Biochemist: Our starting design is a 64-residue minibinder: SELITYLFLRRVYRFFVDFFRNQGVSDEEIEKMMRALGRRFLREVVGTFSDEEIEEFLDKVMAR

Its target is the SMODS-associating 2TM beta-strand rich effector domain-containing protein from Cellulomonas aerilata: MSGSRRSVSVAKVSPGLRAFGWTFTLGLNGMLAVQAVTHGWADHKNLLETAPIFGGLLGAWISVWSMGIMVKETELTLTGFWHVWKGNPWAVQGAINRGALDLQVRQKTGPSADDVQIEVAAIQGSLIEELRGNVRAAGAIRRLRNVQAATPHEFTPALRRRVRYEVALWIGGAASAQWLLADYLWSRG

Structure prediction before any mutation:
């Protein structure tokens, strides 16, 4: 059985955005760590008030970093920031490359709902990668069409939506963990 | 939303002031640097602000 893995990544957060996100959040938290270790705070309240904010930013970045489009067997998963959509790949009605990948998808139809446009931030990059963003979007569209061709057609394909509760846990958890760590380090100084 | 931006930027400003003072940077240099960074941030995040509104907002953020 060649290709024992049955999942295909259609789109991921671009390398430029990954480099920026990790550099920025780790840099800020590195600066916070230097201040905590050197005990150079003129106002001890600064450490306790700043730590959860920088922690929350890290949690938010982890949530962004996990965004993208994946197909496992015949089920497409679009991971956005606040929502995840899952279902048959044929529910994607169209794809537009505007420097970022914009998808038109059919959600489960109610009387008033047809298509929803979902922007996949995973294709957006830094200014340096703007031209390469267009190539990456074209590649993602090609991969999506290949997945559709390999998937049985449904009469009324639709994507199911759920709320990403883990985003709240990442942001709140990282903020809380950093507050507790800052409080511990302060008590030792 | 404007209140949230103010509170966030003020906390970040206070942290950077203490950080750079620890590195021996003069208050004059810190003020210049922080205003330049704040101006850039507001232009990117709040695209509807005029130059006057940006400077006024930063005056509030950077007040003692």
């Amino acid at each position: 059985m060649s290709g024992s893995r049955r999942s295909v990544s259609v789109a991921k957060v671009s390398p430029g955005l990954r480099a920026f996100g990790w550099t920025f959040t780790l840099g800020l938290n590195g600066m916070l760590a230097v201040q905590a270790v050197t005990h150079g705070w003129a106002d001890h309240k600064n450490l306790l008030e700043t730590a959860p904010i920088f922690g929350g930013l890290l949690g938010a970045w982890i949530s962004v970093w996990s965004m993208g489009i994946m197909v496992k067997e015949t089920e497409l998963t679009l991971t956005g920031f606040w929502h995840v959509w899952k279902g048959n790949p044929w529910a994607v009605q169209g794809a537009i490359n505007r420097g970022a990948l914009d998808l038109q998808v059919r959600q489960k139809t109610g009387p008033s709902a047809d298509d929803v446009q979902i922007e996949v931030a995973a294709i957006q990059g830094s200014l340096i990668e703007e031209l390469r963003g267009n190539v990456r979007a074209a590649g993602a569209i090609r991969r999506l069409r290949n997945v559709q061709a390999a998937t049985p057609h449904e009469f009324t394909p639709a994507l199911r939506r759920r709320v990403r509760y883990e985003v709240a846990l990442w942001i709140g958890g990282a903020a809380s963990a950093q507050w507790l760590l800052a409080d511990y380090l302060w008590s030792r100084g | 939303s404007e209140l949230i931006t103010y509170l966030f930027l003020r906390r970040v400003y206070r942290f950077f002031v203490d950080f750079f003072r620890n590195q021996g940077v003069s208050d004059e240099e810190i003020e210049k640097m922080m205003r330049a960074l704040g101006r850039r941030f507001l232009r990117e995040v709040v695209g509807t602000f005029s130059d006057e509104e940006i400077e006024e907002f930063l005056d509030k953020v950077m007040a003692r």

How does the binder sit?

Structural biologist: Every structure and binding effect we discuss is computed, not measured. The binder's first helix lies against a largely hydrophobic, helical surface. Its F8 meets target I53 and L57, while its F15, F16 and F19 gather around target M31. Binder R11, D18 and N22 add polar contacts.

Biochemist: Does F19->L + N22->S improve affinity?

Structural biologist: No, predicted affinity drops sharply. Binder F19 rests against target M31, V34 and Q35, and binder N22 hydrogen-bonds to that glutamine. The smaller replacements may not reach these partners, though the variant cannot be placed reliably.

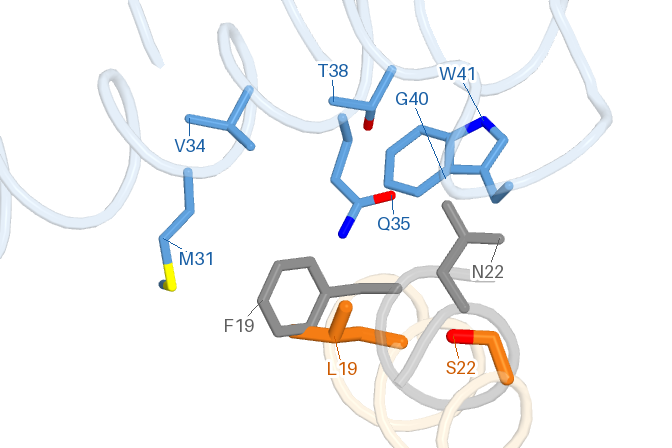
F19->L + N22->S near target M31, V34 and Q35, with old side chains gray, new ones orange and target residues blue. Only one of the repeated predictions is pictured each time, with dashes for its possible hydrogen bonds; the text follows the consensus of the predictions, so the two can differ.

Biochemist: Would F15->V + N22->K be a step backward?

Structural biologist: Yes, modelled binding worsens greatly. Binder F15 nestles among target M31, L32, Q35, W41, T50 and F54. Valine probably underfills that pocket, but the binding position becomes uncertain, and the lysine could share the blame.

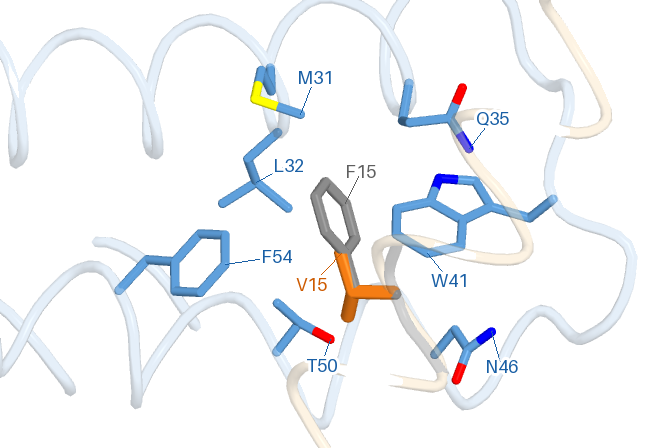
F15->V overlaid on the earlier pose, near target M31, W41 and F54.

Biochemist: Is R11->L + N22->S a downgrade?

Structural biologist: Yes, a large predicted downgrade, with no dependable arrangement. Binder R11 forms a salt bridge with target E49 and a hydrogen bond to target N46. Leucine's side chain can make neither, although serine may cost something too.

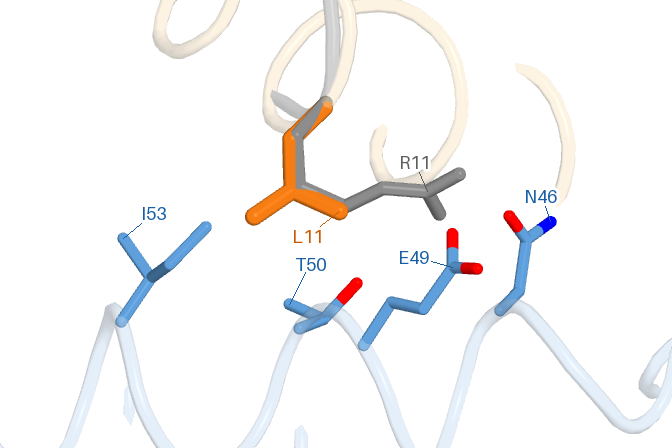
R11->L overlaid on the earlier pose, near target N46, E49, T50 and I53.

Biochemist: Does F8->M + V46->P bring stronger binding?

Structural biologist: Yes, stronger binding is predicted, making this the best design so far. Binder M8 keeps target I53 but loses L57, while binder V12 and N22 gain packing against target F54 and Q35, respectively. Binder R11 also nears the like-charged target K45. Neither valine nor proline at binder loop position 46 steadily touches the target. Proline might stiffen the loop, but the contacts don't establish which swap helps.

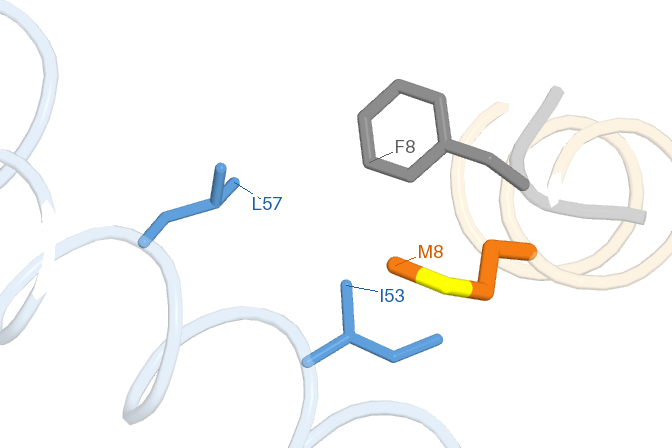
F8->M beside target I53 and L57.

Biochemist: With those swaps carried forward, does F15->L + F19->M hurt binding?

Structural biologist: Yes, it is predicted to hurt badly. The rings that meet target M31 and Q35 are gone, and no convincing fit emerges. Both replacements are hydrophobic, suggesting that shape matters as well as greasiness.

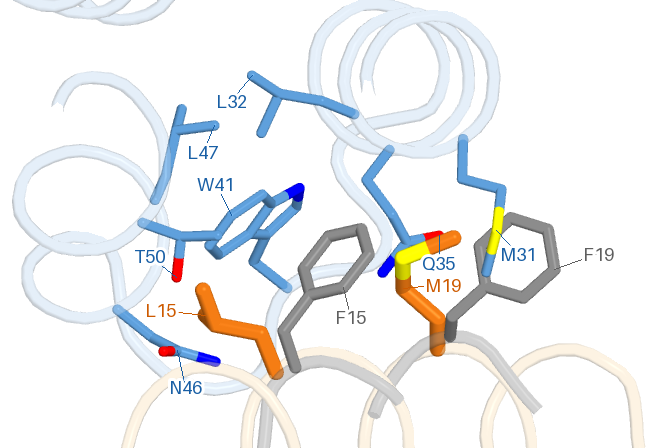
F15->L + F19->M overlaid on the earlier pose, near target M31, Q35 and W41.

Biochemist: Is R14->L + F19->V harmful or helpful?

Structural biologist: Very harmful to the modelled complex, whose geometry becomes unclear. Binder R14 only grazes target N46, so I suspect the greater cost is losing the ring against target M31, V34 and Q35, though the effects aren't separated.

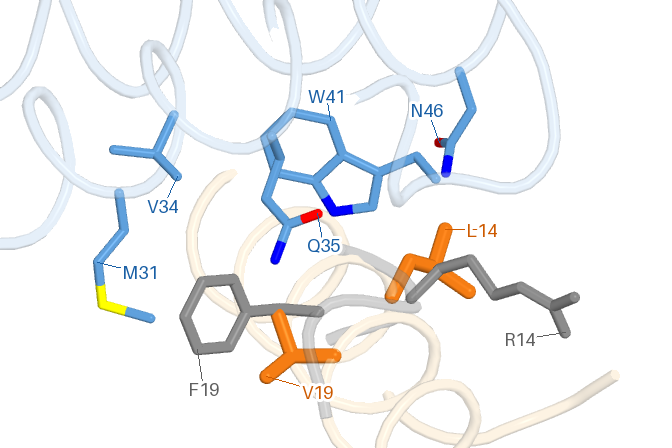
R14->L + F19->V near target M31, V34, Q35 and N46.

Biochemist: Can you tell me whether F15->Y + F19->M improves affinity?

Structural biologist: Computed affinity drops steeply, and the binder shifts. Its Y15 keeps most pocket contacts and hydrogen-bonds to target Q35, but loses T50. Its M19 trades target M31, V34 and Q35 for W41, and its D18 loses a hydrogen bond to target N46. New packing elsewhere apparently cannot compensate.

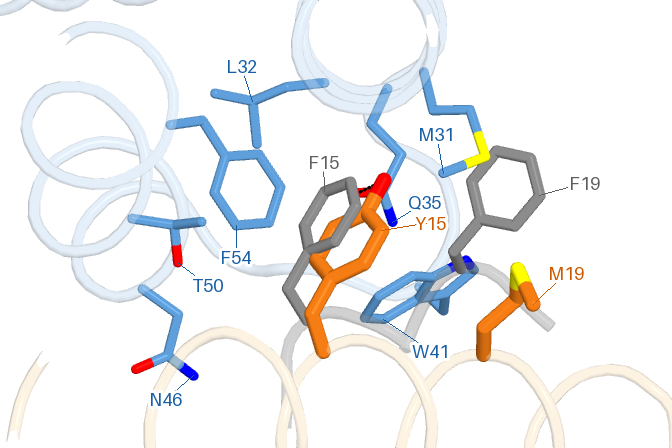
F15->Y + F19->M near target M31, Q35, W41 and F54.

Biochemist: Would F16->K + N22->S set the binder back?

Structural biologist: Yes, expected binding is far worse, with no trustworthy placement. Lysine brings charge where binder F16 meets the nonpolar target L28 and M31. Serine may also forfeit the hydrogen bonds binder N22 now makes to target Q35 and T38.

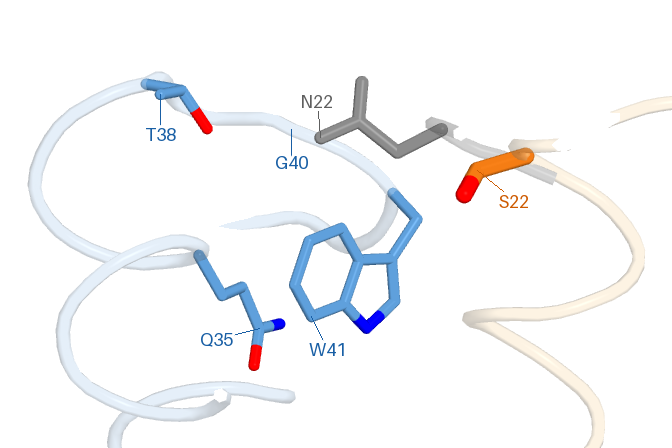
N22->S near target Q35, T38, G40 and W41.

Biochemist: Should F16->Y + F19->M count as a downgrade?

Structural biologist: Yes, a severe one in the predictions. Both phenylalanines touch target M31. Adding a hydroxyl near that greasy surface or removing the neighbouring ring could be costly, but the new contacts are too uncertain to say.

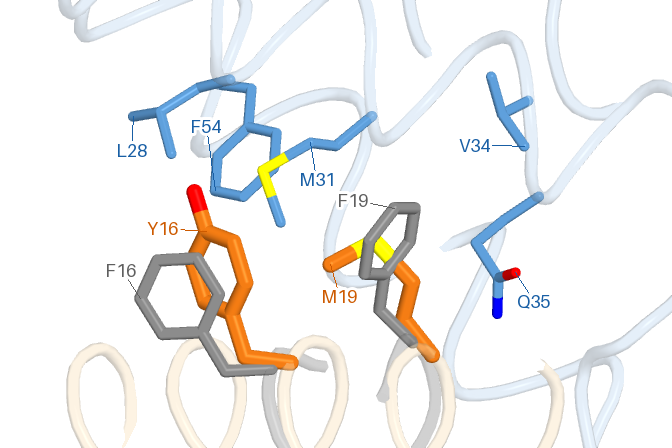
F16->Y + F19->M overlaid on the earlier pose, near target L28, M31 and V34.

Biochemist: Does M8->F + F15->V bind more strongly than the best design so far?

Structural biologist: No, predicted binding weakens greatly, leaving no clear pose. Binder position 8, beside target I53, merely regains its starting residue. That makes valine in the pocket by target W41 and F54 the likelier culprit.

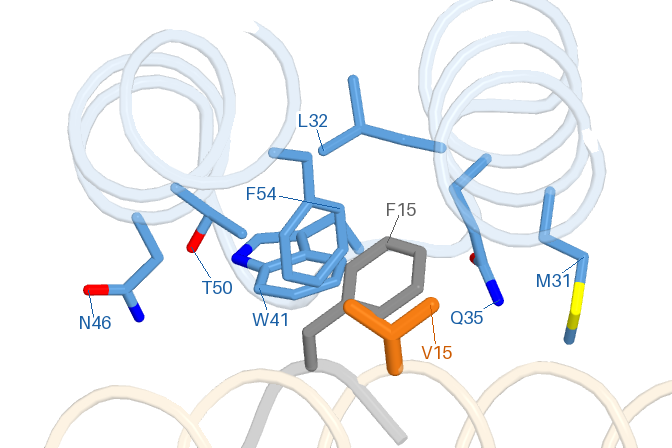
F15->V among target M31, L32, W41 and F54.

Biochemist: Does N22->A + Q23->Y hurt binding?

Structural biologist: Yes, modelled binding suffers heavily. Alanine cannot reproduce the asparagine's hydrogen bonds to target Q35 and T38, and tyrosine adds bulk where binder Q23 just brushes target V34 and Q35. Without a reliable structure, either explanation remains possible.

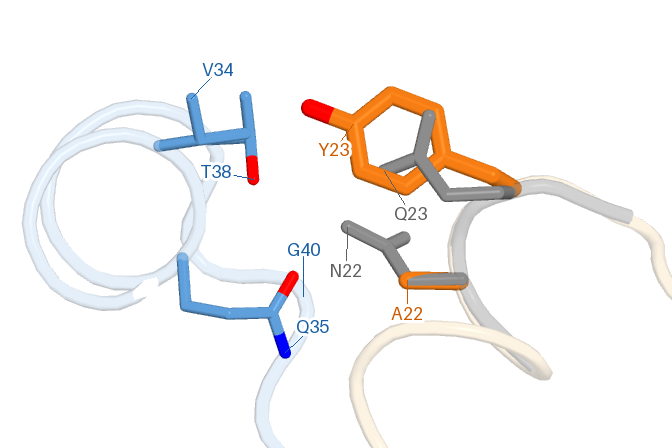
N22->A + Q23->Y overlaid on the earlier pose, near target V34, Q35 and T38.

Biochemist: Does F15->M + F16->Y harm or help the complex?

Structural biologist: The prediction is serious harm, with the binder's position unresolved. Flexible methionine may fill the pocket by target W41 less well than a ring, while tyrosine adds polarity near target L28 and M31.

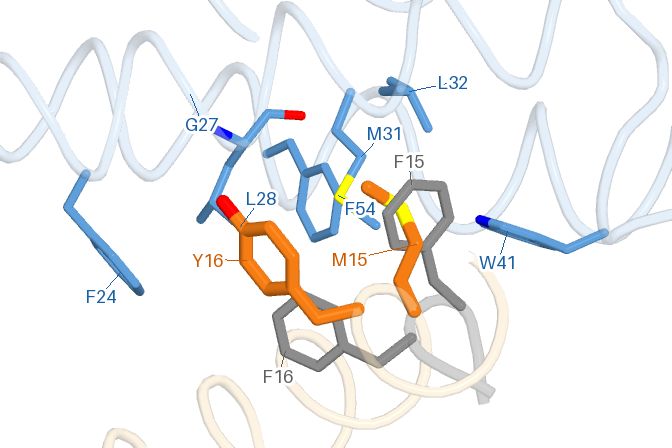
F15->M + F16->Y near target L28, M31, W41 and F54.

Biochemist: Does affinity improve with M8->F + N22->E?

Structural biologist: No, it is predicted to fall a long way. Phenylalanine returns to the position facing target I53, while glutamate's side chain is longer than asparagine's, charged and unable to donate hydrogen bonds. That may suit target Q35 and T38 poorly, but no dependable pose confirms it.

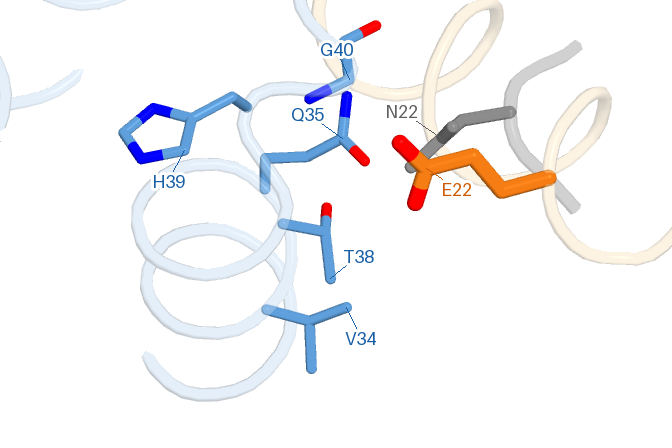
N22->E overlaid on the earlier pose, near target Q35, T38 and G40.

Biochemist: Is F15->V + N22->Y a step backward?

Structural biologist: Yes, computed binding worsens drastically, and the docking is doubtful. The pocket by target F54 loses its ring, while a bulky one replaces the amide beside target Q35. Valine at binder position 15 keeps accompanying losses, though always alongside another swap.

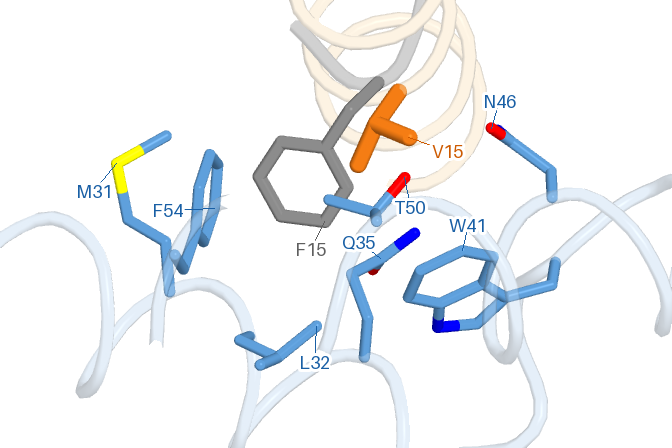
F15->V overlaid on the earlier pose, near target Q35, W41 and F54.

Biochemist: Would you consider M8->F + M34->W a downgrade?

Structural biologist: No, a predicted upgrade, and now the best design so far. Where binder M8 reaches only target I53, F8 also reaches target F24 and L57. The pose shifts: binder V12, F20 and L37 gain target L28, M31 and F24, respectively. Binder R11 moves clear of target K45, while binder F16 loses target L28 and M31.

Position 34, in the binder's second helix, makes no steady target contact before or after, so tryptophan may act indirectly, through the binder's own packing.

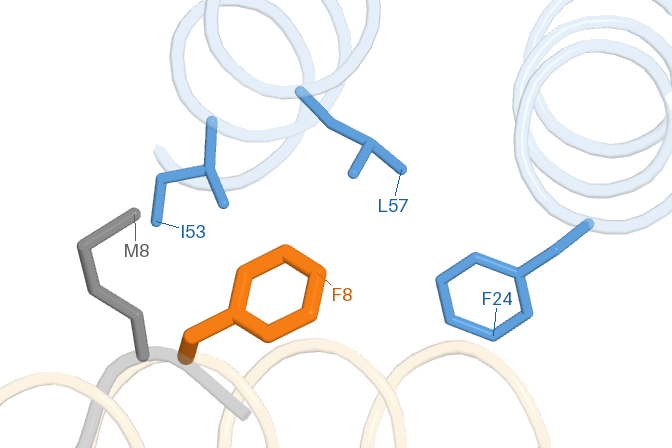
M8->F near target F24, I53 and L57, with the old binder overlaid on the new pose.

Biochemist: Building on that design, does F19->Y + E44->H strengthen binding?

Structural biologist: No, predicted binding roughly matches it, so neither swap is kept. Binder Y19 retains target M31 and V34, exchanging Q35 for W41, which suggests a ring with a hydroxyl still fits. Binder H44 lies against target L17 and F20 just as glutamate does, so negative charge seems dispensable there.

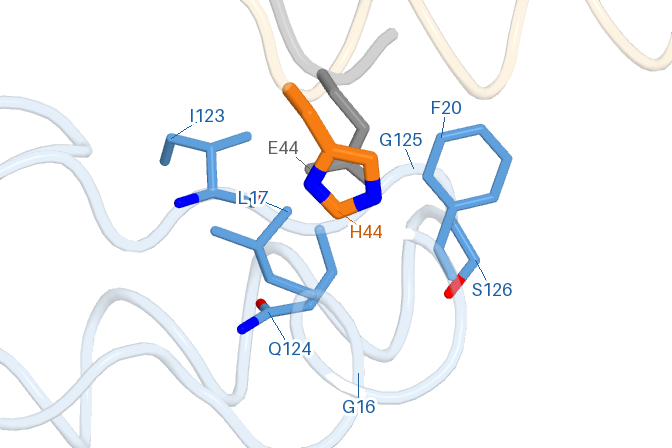
E44->H near target G16, L17 and F20.

Biochemist: Does T5->I + T48->G hurt?

Structural biologist: No, expected binding is essentially unchanged, and the swaps aren't carried forward. Binder positions 5, in the first helix, and 48, in a loop, have no lasting target contact in either version, which probably explains it.

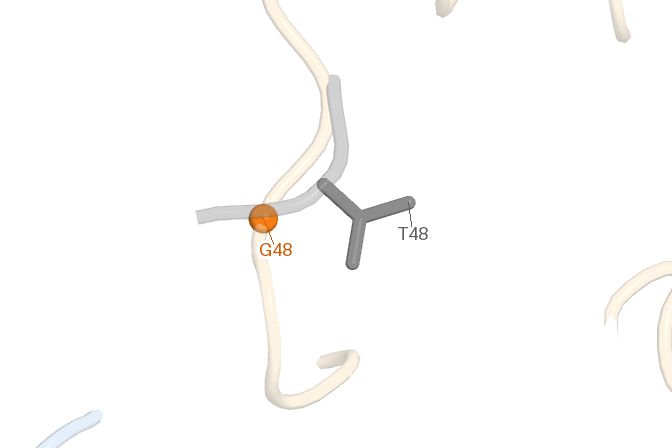
T48->G, with no target residue close enough to draw.

Biochemist: Which design is best overall?

Structural biologist: The starting design with M34->W + V46->P, its position 8 having returned to phenylalanine. It is predicted to bind far better than the start, with a confidently modelled interface: SELITYLFLRRVYRFFVDFFRNQGVSDEEIEKMWRALGRRFLREVPGTFSDEEIEEFLDKVMAR

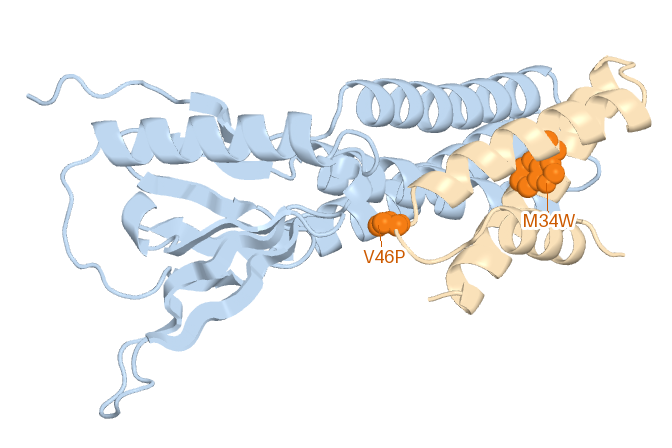
The final complex, with the target pale blue, the binder pale orange and the M34->W + V46->P side chains as orange spheres.

Biochemist: So what does this target want from a binder?

Structural biologist: The predictions favor an aromatic helical face with polar edges. Binder F15 fills the pocket lined by target M31, L32, W41 and F54, and binder position 19 lays phenylalanine or tyrosine against target M31 and V34. Binder F8, V12 and F20 extend that hydrophobic face. At the edges, binder R11 pairs with target E49 and N46, and binder D18 hydrogen-bonds to target Q35.

From the binder's second helix, L37, R40, F41 and E44 cover the target patch around L17, F20 and F24. Binder W34 and P46 are favored together, despite lacking steady target contacts.

The predictions argue against replacing binder F15, removing the ring at 19 or stripping the charge from 11. Swaps at binder F16 and N22 also accompany large losses, although neither is a main contact in the final pose. All these warnings come from paired swaps, so each position's individual share remains an inference.